Student: The target is the archaeal DNA/RNA-binding protein Alba, with this sequence: MSAEKAPAESMVFIGKKPVMNYVVACLTSFNSGAKKVVIKARGRAISRAVDTAELLRRSFARDIEIEKIEIGTEEITRSEEQQKSNVSTIEITLVKK

The starting minibinder is: SEWAVVEDALGPTPGKRAFLRRLRAQLPRFRSERDVERAVEREHAEARAAHGPAEFSDGYGDIITLLLIYLARKERGPNFQ

Backbone model:
């Protein structure tokens, strides 16, 4: 007996993999029962996050809507130099219905 | 390749991998969304009978149908209905 219960909100963090990897991750989360999937990315991954959301919306699941897009800034510390710098962030919230 | 992503992510068991490979072999012959839907329905029903509904859920079949329609449309272009 499976007691597995999908969270109401799932997160997909965008890295360097092909866009299709993240599309599949989002589809799998919704199929497992998630009501919302939040795509998160920072810096150079932001373009890929937008690509993922748009490919999913346009080509895969027409009952998915972009609920909100939040942009921001995150302070990071480069390990070798102990220097701080800012990186842009994005969170794209997708809802099924 | 996009197929490699699908197989890696959605074919972790021997049963799922065999299922995906049987559909892959049919992919060049799909001419419409309906063709994909019928093929997946047939293969999914056989796989579900052989391996059980936990491994071959209805949701799994639905995801595969969407992905195959996308891939078939890319492969065949304007001739895909």
């Amino acid at each position: 007996m499976s007691a597995e219960k999908a969270p109401a909100e799932s997160m997909v963090f965008i890295g360097k993999k092909p866009v299709m990897n993240y599309v599949v991750a989002c589809l799998t989360s919704f199929n497992s029962g998630a009501k919302k999937v939040v795509i998160k990315a920072r810096g150079r991954a932001i373009s890929r996050a937008v690509d993922t959301a748009e490919l999913l919306r346009r080509s895969f699941a027409r009952d998915i809507e972009i609920e909100k897009i939040e942009i921001g800034t995150e302070e990071i510390t480069r390990s070798e130099e102990q220097q701080k710098s800012n990186v842009s962030t994005i969170e794209i919230t997708l809802v099924k219905k | 390749s996009e197929w490699a992503v699908v197989e890696d992510a959605l074919g972790p068991t021997p049963g799922k991998r065999a299922f995906l490979r049987r559909l892959r072999a049919q992919l060049p012959r799909f001419r419409s969304e309906r063709d994909v839907e019928r093929a997946v329905e047939r293969e999914h029903a056989e796989a579900r009978a052989a391996h059980g509904p936990a491994e071959f859920s209805d949701g799994y079949g639905d995801i595969i149908t969407l992905l195959l329609i996308y891939l078939a449309r890319k492969e065949r272009g304007p001739n895909f209905q």

Tutor: Every structure and outcome here is a computational prediction, and none has been tested by experiment.

Student: What happens with L to W at position 66 of the binder?

Tutor: L66, in helix 4, rests against the target's F60. The substitution is computed to be unfavorable, so the starting design remains the parent. The variant has no reliably placed complex. Tryptophan may be too bulky for the space beside F60.

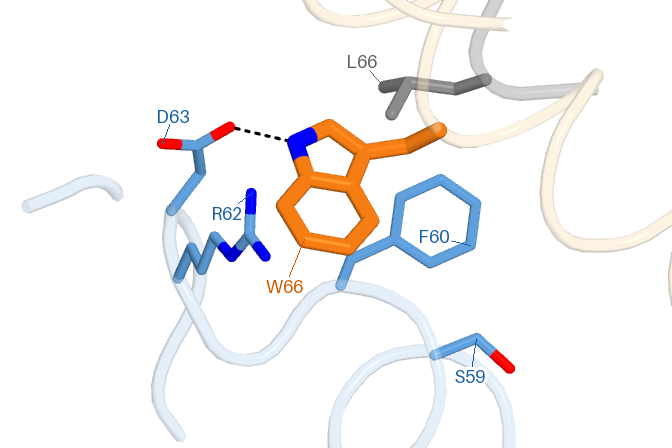
L to W at binder position 66 near the target's S59, F60, R62 and D63, with the old side chain gray, the new one orange and target residues blue, as in all the close-ups. In every panel, a dashed line is a polar contact in that particular model; only those that persist from model to model count as bonds in the text.

Student: How about D to N at position 62?

Tutor: The binder's D62, also in helix 4, has no consistent contact with the target. The predicted effect is neutral, and the parent stays. N62 just grazes the target's N31, so removing the charge while keeping the shape seems to matter little in this setting.

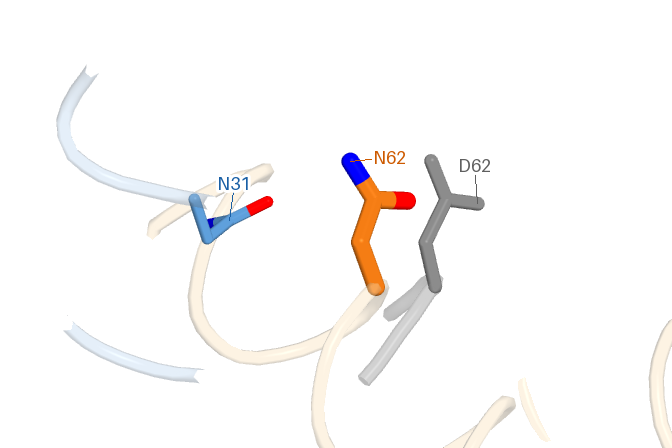
D to N at binder position 62, with the target's N31.

Student: And Y to F at position 70?

Tutor: Y70 reaches from helix 4 to the target's M20, L55 and F60. The substitution is expected to hurt and is not kept. The binder's placement becomes uncertain. Phenylalanine lacks only the hydroxyl, which suggests that this group matters, although Y70 shows no hydrogen bond to the target that would explain why.

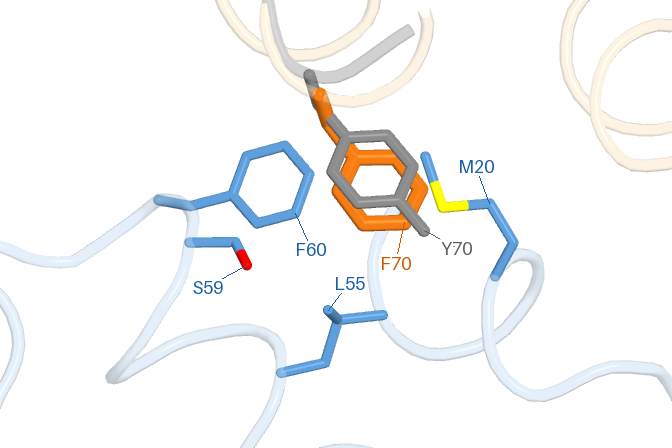
Y to F at binder position 70, with the target's M20, L55, S59 and F60.

Student: What does L to F at position 10 do?

Tutor: L10, in helix 1, lies against the target's V24. The predicted effect is negative, leaving the parent as it is. No dependable binding arrangement emerges. Both residues are hydrophobic, so the likely difficulty is shape: a rigid ring may fit against V24 less well than a branched leucine.

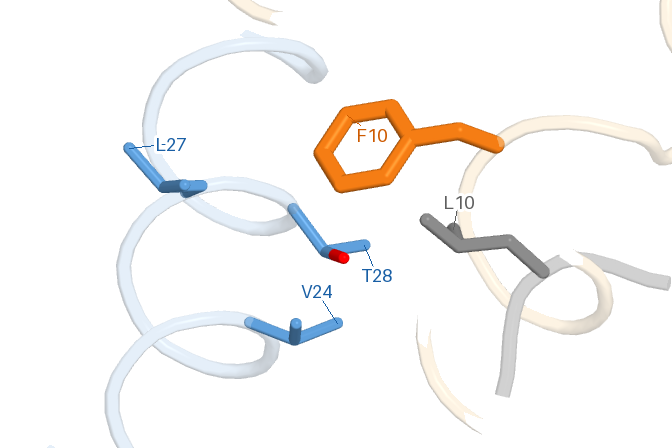
L to F at binder position 10, with the target's V24, L27 and T28.

Student: What about L to F at position 66?

Tutor: This is again the leucine beside the target's F60. The substitution is computed to be strongly unfavorable and is dropped, with the complex left poorly defined. Aromatic rings often pair well, but the results for tryptophan and phenylalanine together suggest that a ring fits badly here. Phenylalanine is the smaller and fares worse, so bulk alone is probably not the whole reason.

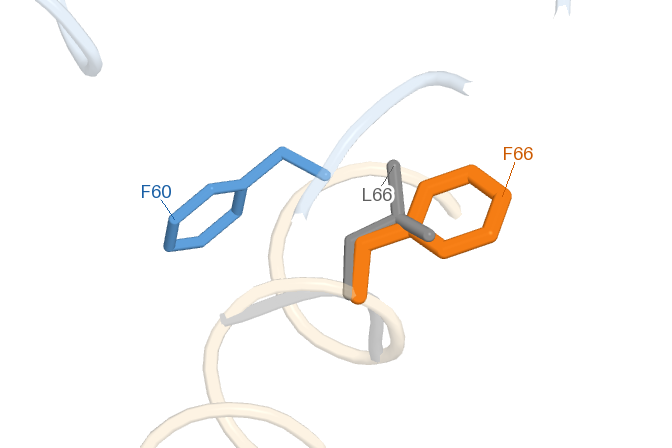
L to F at binder position 66, with the variant overlaid on the parent's pose and the target's F60 shown.

Student: How does E to Y at position 75 fare?

Tutor: E75, in helix 4, makes no lasting contact with the target. Tyrosine there is expected to hurt, so the parent is unchanged. The variant cannot be positioned with confidence, and the contacts do not explain why.

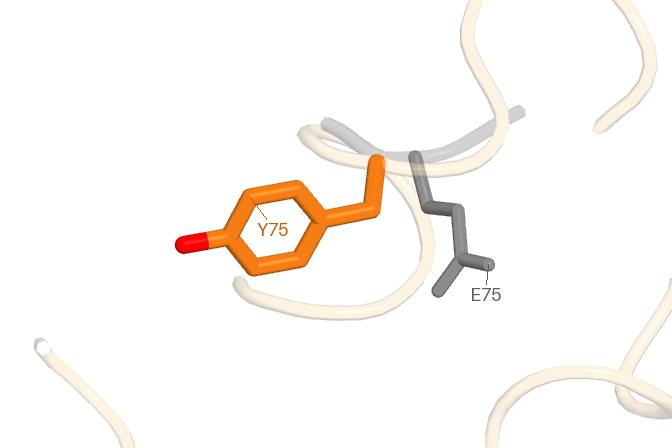
E to Y at binder position 75, with no target residue near enough to draw.

Student: What about A to L at position 9 together with I to T at position 63?

Tutor: A9, in helix 1, only brushes the target's V24, while I63, in helix 4, leans on the target's N31. The pair is computed to be strongly favorable, and this variant becomes the parent. L9 now fits against the target's N21 and V24, and T63 forms a hydrogen bond with N31. Leucine plausibly fills space that alanine leaves empty, and threonine offers a polar amide the hydroxyl partner that isoleucine lacks. Because they arrive together, neither can be given the credit alone.

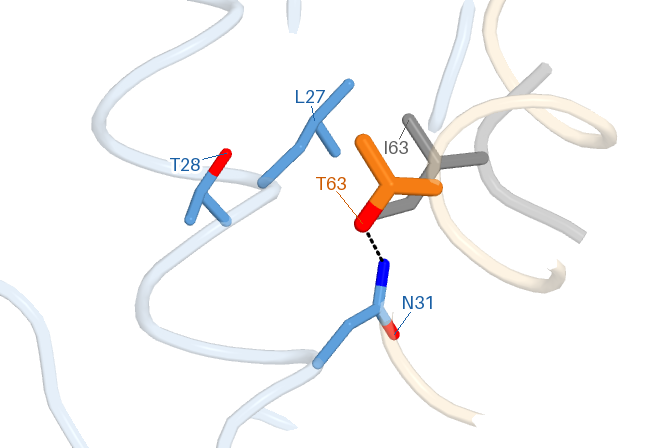
I to T at binder position 63, with the target's L27, T28 and N31.

Student: And E to Q at position 33?

Tutor: In this parent, E33 in helix 3 forms a salt bridge with the target's R62. The predicted effect is strongly negative, so glutamate stays. No trustworthy pose is found. Glutamine removes the charge behind that bridge, but this is only a tentative explanation, and it need not mean that the position always requires an acid.

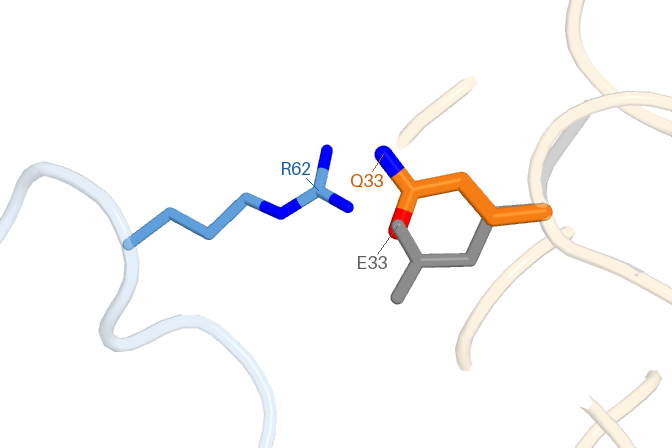
E to Q at binder position 33, with the variant overlaid on the parent's pose and the target's R62 shown.

Student: What does D to N at position 62 do in the current parent?

Tutor: With L9 and T63 present, the binder's D62 sits against the target's N31. This time the substitution is expected to help, and it is carried forward. N62 keeps the same contact. A neutral amide may be easier than a charge to accommodate against N31, which would also explain the indifference earlier, when D62 was not steadily engaged.

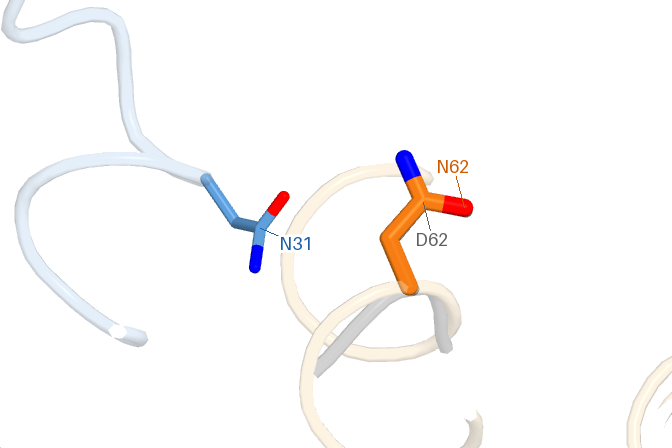
D to N at binder position 62, with the target's N31.

Student: How about Y to D at position 60?

Tutor: The binder's Y60, in helix 4, has no regular partner on the target. The substitution is computed to be very unfavorable and is discarded. Aspartate finds no partner either, yet the binder shifts on the target. Direct contacts do not account for this, though the tyrosine might support the binder's own fold.

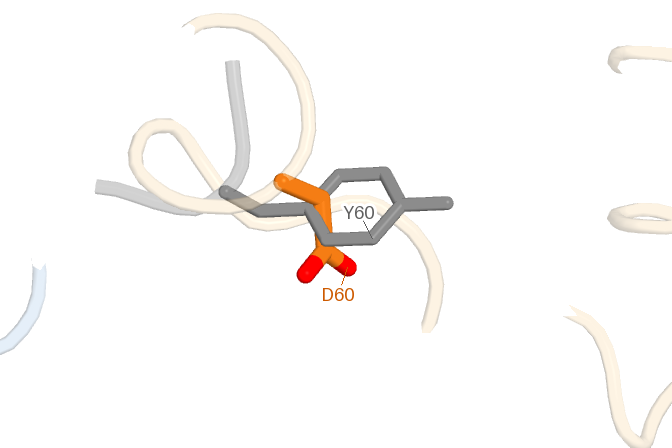
Y to D at binder position 60, with no target residue within drawing range.

Student: What happens with E to K at position 2?

Tutor: E2, at the start of helix 1, lies against the target's M20. Reversing its charge is expected to hurt badly, so the parent stands. The variant has no well-defined position on the target. Lysine could be repelled by nearby positive charges, and it generally suits the start of a helix less well than glutamate, but the M20 contact establishes neither cause.

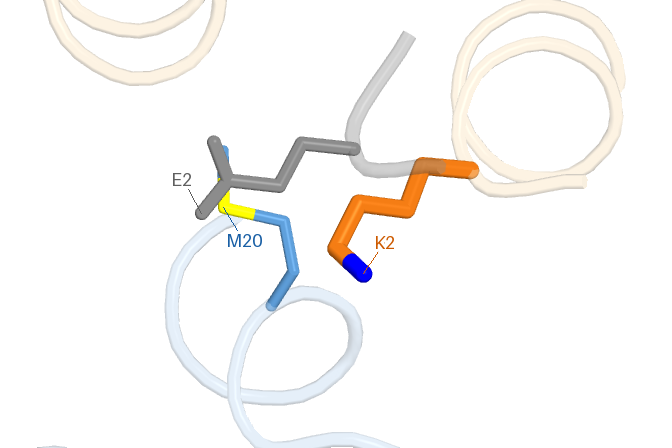
E to K at binder position 2, with the target's M20.

Student: And L to D at position 66?

Tutor: L66 still rests on the target's F60. The predicted effect is positive, and the variant becomes the new parent. D66 gives up that contact, lies against the target's L27 and forms a hydrogen bond with N31. The position appears to border both hydrophobic and polar surface, where a short polar side chain can make a bond that leucine and the aromatic rings cannot. Those rings were tried in the starting design, however, so the comparison is imperfect.

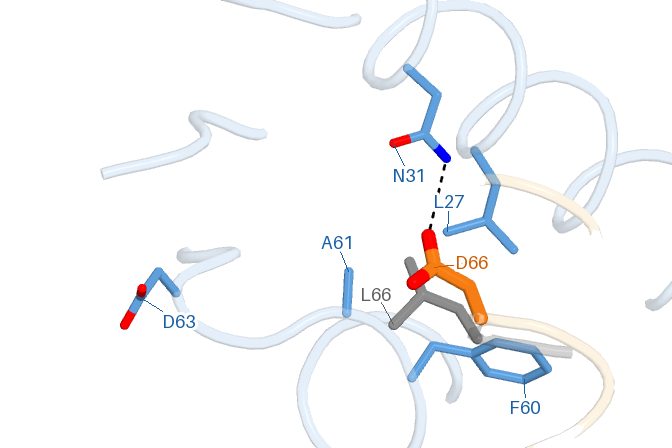
L to D at binder position 66, with the target's L27, N31, F60, A61 and D63.

Student: What about L to W at position 67?

Tutor: L67, in helix 4, nestles among the target's V24, L27 and F60. Tryptophan is computed to be highly unfavorable and is not adopted. The binder moves, and W67 meets the target's M20, L55 and F60 instead. Elsewhere, the binder's E2 loses M20, V5 loses N21 and Y70 loses L55. The large ring probably cannot fit the leucine's site, so it takes over surface used by Y70 and displaces helix 1.

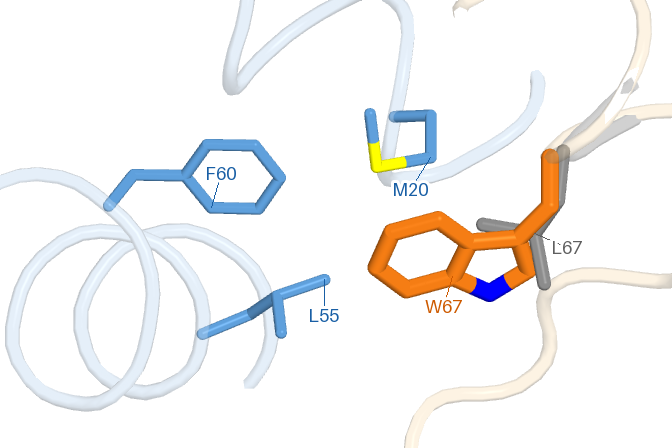
L to W at binder position 67, with the old binder overlaid on the new pose and the target's M20, L55 and F60 shown.

Student: How does N to L at position 62 fare alongside R to Y at position 73?

Tutor: The binder's N62 touches the target's N31, and its R73, in helix 4, is close to the like charge of the target's R62. Together the substitutions have a large negative predicted effect, and neither is kept. L62 still touches N31, while Y73 has no stable contact. Leucine may be a poor neighbor for the amide, or the arginine may be useful despite the apparent repulsion. This variant cannot separate those possibilities.

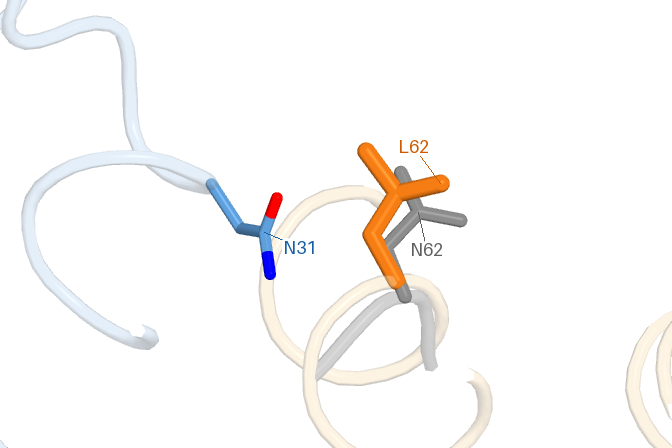
N to L at binder position 62, with the target's N31.

Student: What does L to P at position 67 do?

Tutor: The parent's leucine contacts the target's V24, L27 and F60. Proline is expected to hurt severely, so L67 remains. No convincing complex forms. Proline lacks the backbone hydrogen that a helix needs, so it probably distorts helix 4 as well as removing the leucine's hydrophobic reach.

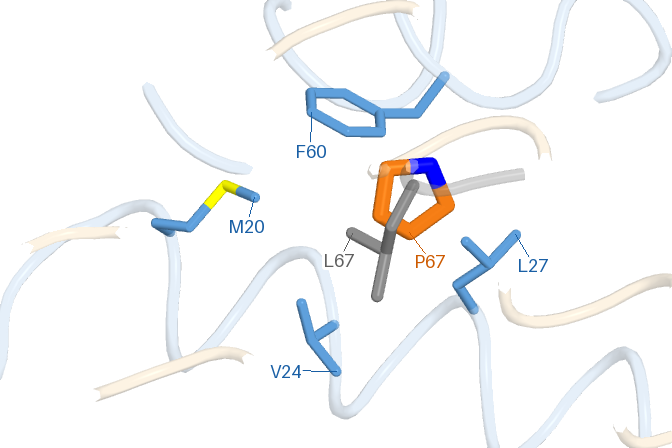
L to P at binder position 67, with the target's M20, V24, L27 and F60.

Student: And E to R at position 33?

Tutor: In the present parent, E33 no longer holds a steady contact with the target. The substitution is computed to be roughly neutral, and the parent is retained. R33 makes no steady contact either. Since even a charge reversal is tolerated, the earlier sensitivity to glutamine probably depends on that earlier parent, where the salt bridge to the target's R62 is present.

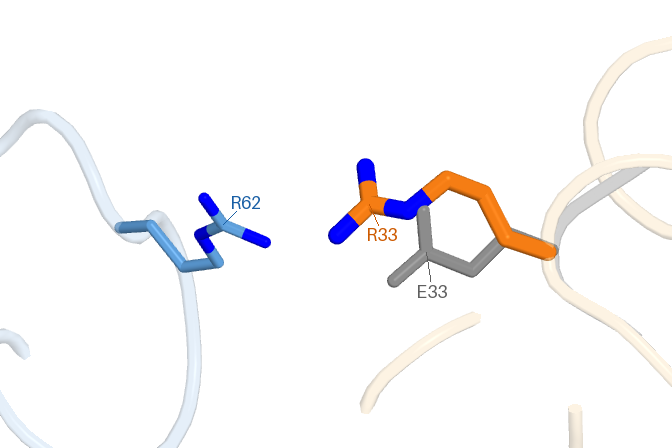
E to R at binder position 33, with the target's R62.

Student: How about L to V at position 67?

Tutor: The starting point is again leucine against the target's V24, L27 and F60. The predicted effect is negative, so leucine is kept. V67 touches only the target's M20, and the binder's E2 loses its own contact with M20. Valine is probably too short to span the site, and it is less suited to a helix. Taken with tryptophan and proline, this suggests that the position needs leucine's size and shape as well as its hydrophobicity.

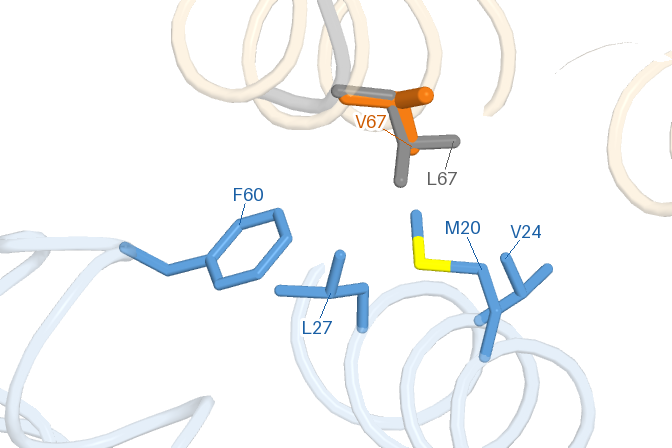
L to V at binder position 67, with the target's M20, V24, L27 and F60.

Student: Which design is best overall?

Tutor: It is the parent carrying A to L at position 9, D to N at position 62, I to T at position 63 and L to D at position 66. It is computed to be far more favorable than the start, and its interface is predicted with confidence.

Its sequence is: SEWAVVEDLLGPTPGKRAFLRRLRAQLPRFRSERDVERAVEREHAEARAAHGPAEFSDGYGNTITDLLIYLARKERGPNFQ

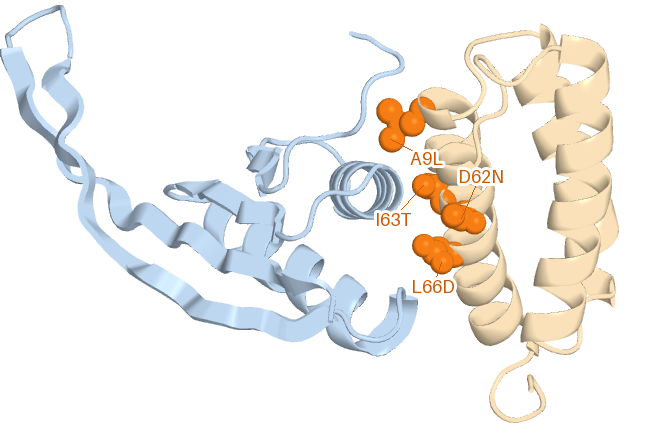
The whole final complex, with the target pale blue, the binder pale orange and side chains that differ from the start shown as orange spheres.

Student: So what does this target want from a binder?

Tutor: The predictions favor helices 1 and 4 covering a largely hydrophobic patch on the target's helices. From binder helix 4, L67 contacts V24, L27 and F60, while Y70 contacts M20, L55, S59 and F60. Leucine is preferred at 67, and tyrosine over phenylalanine at 70. From helix 1, E2 meets M20, V5 meets M20 and N21, L9 meets N21 and V24, and L10 meets V24. Apart from the glutamate, these are aliphatic side chains of moderate size.

Around the target's N31, the predictions favor small polar groups: the binder's N62 lies against it, and T63 and D66 form hydrogen bonds to it. The evidence for T63 is shared with L9.

They argue against aromatic rings at binder positions 10 and 66, against tryptophan, valine or proline at 67, and against lysine at 2. They also favor keeping the binder's Y60 and E75, since replacing a residue can be costly even when it has no steady contact with the target.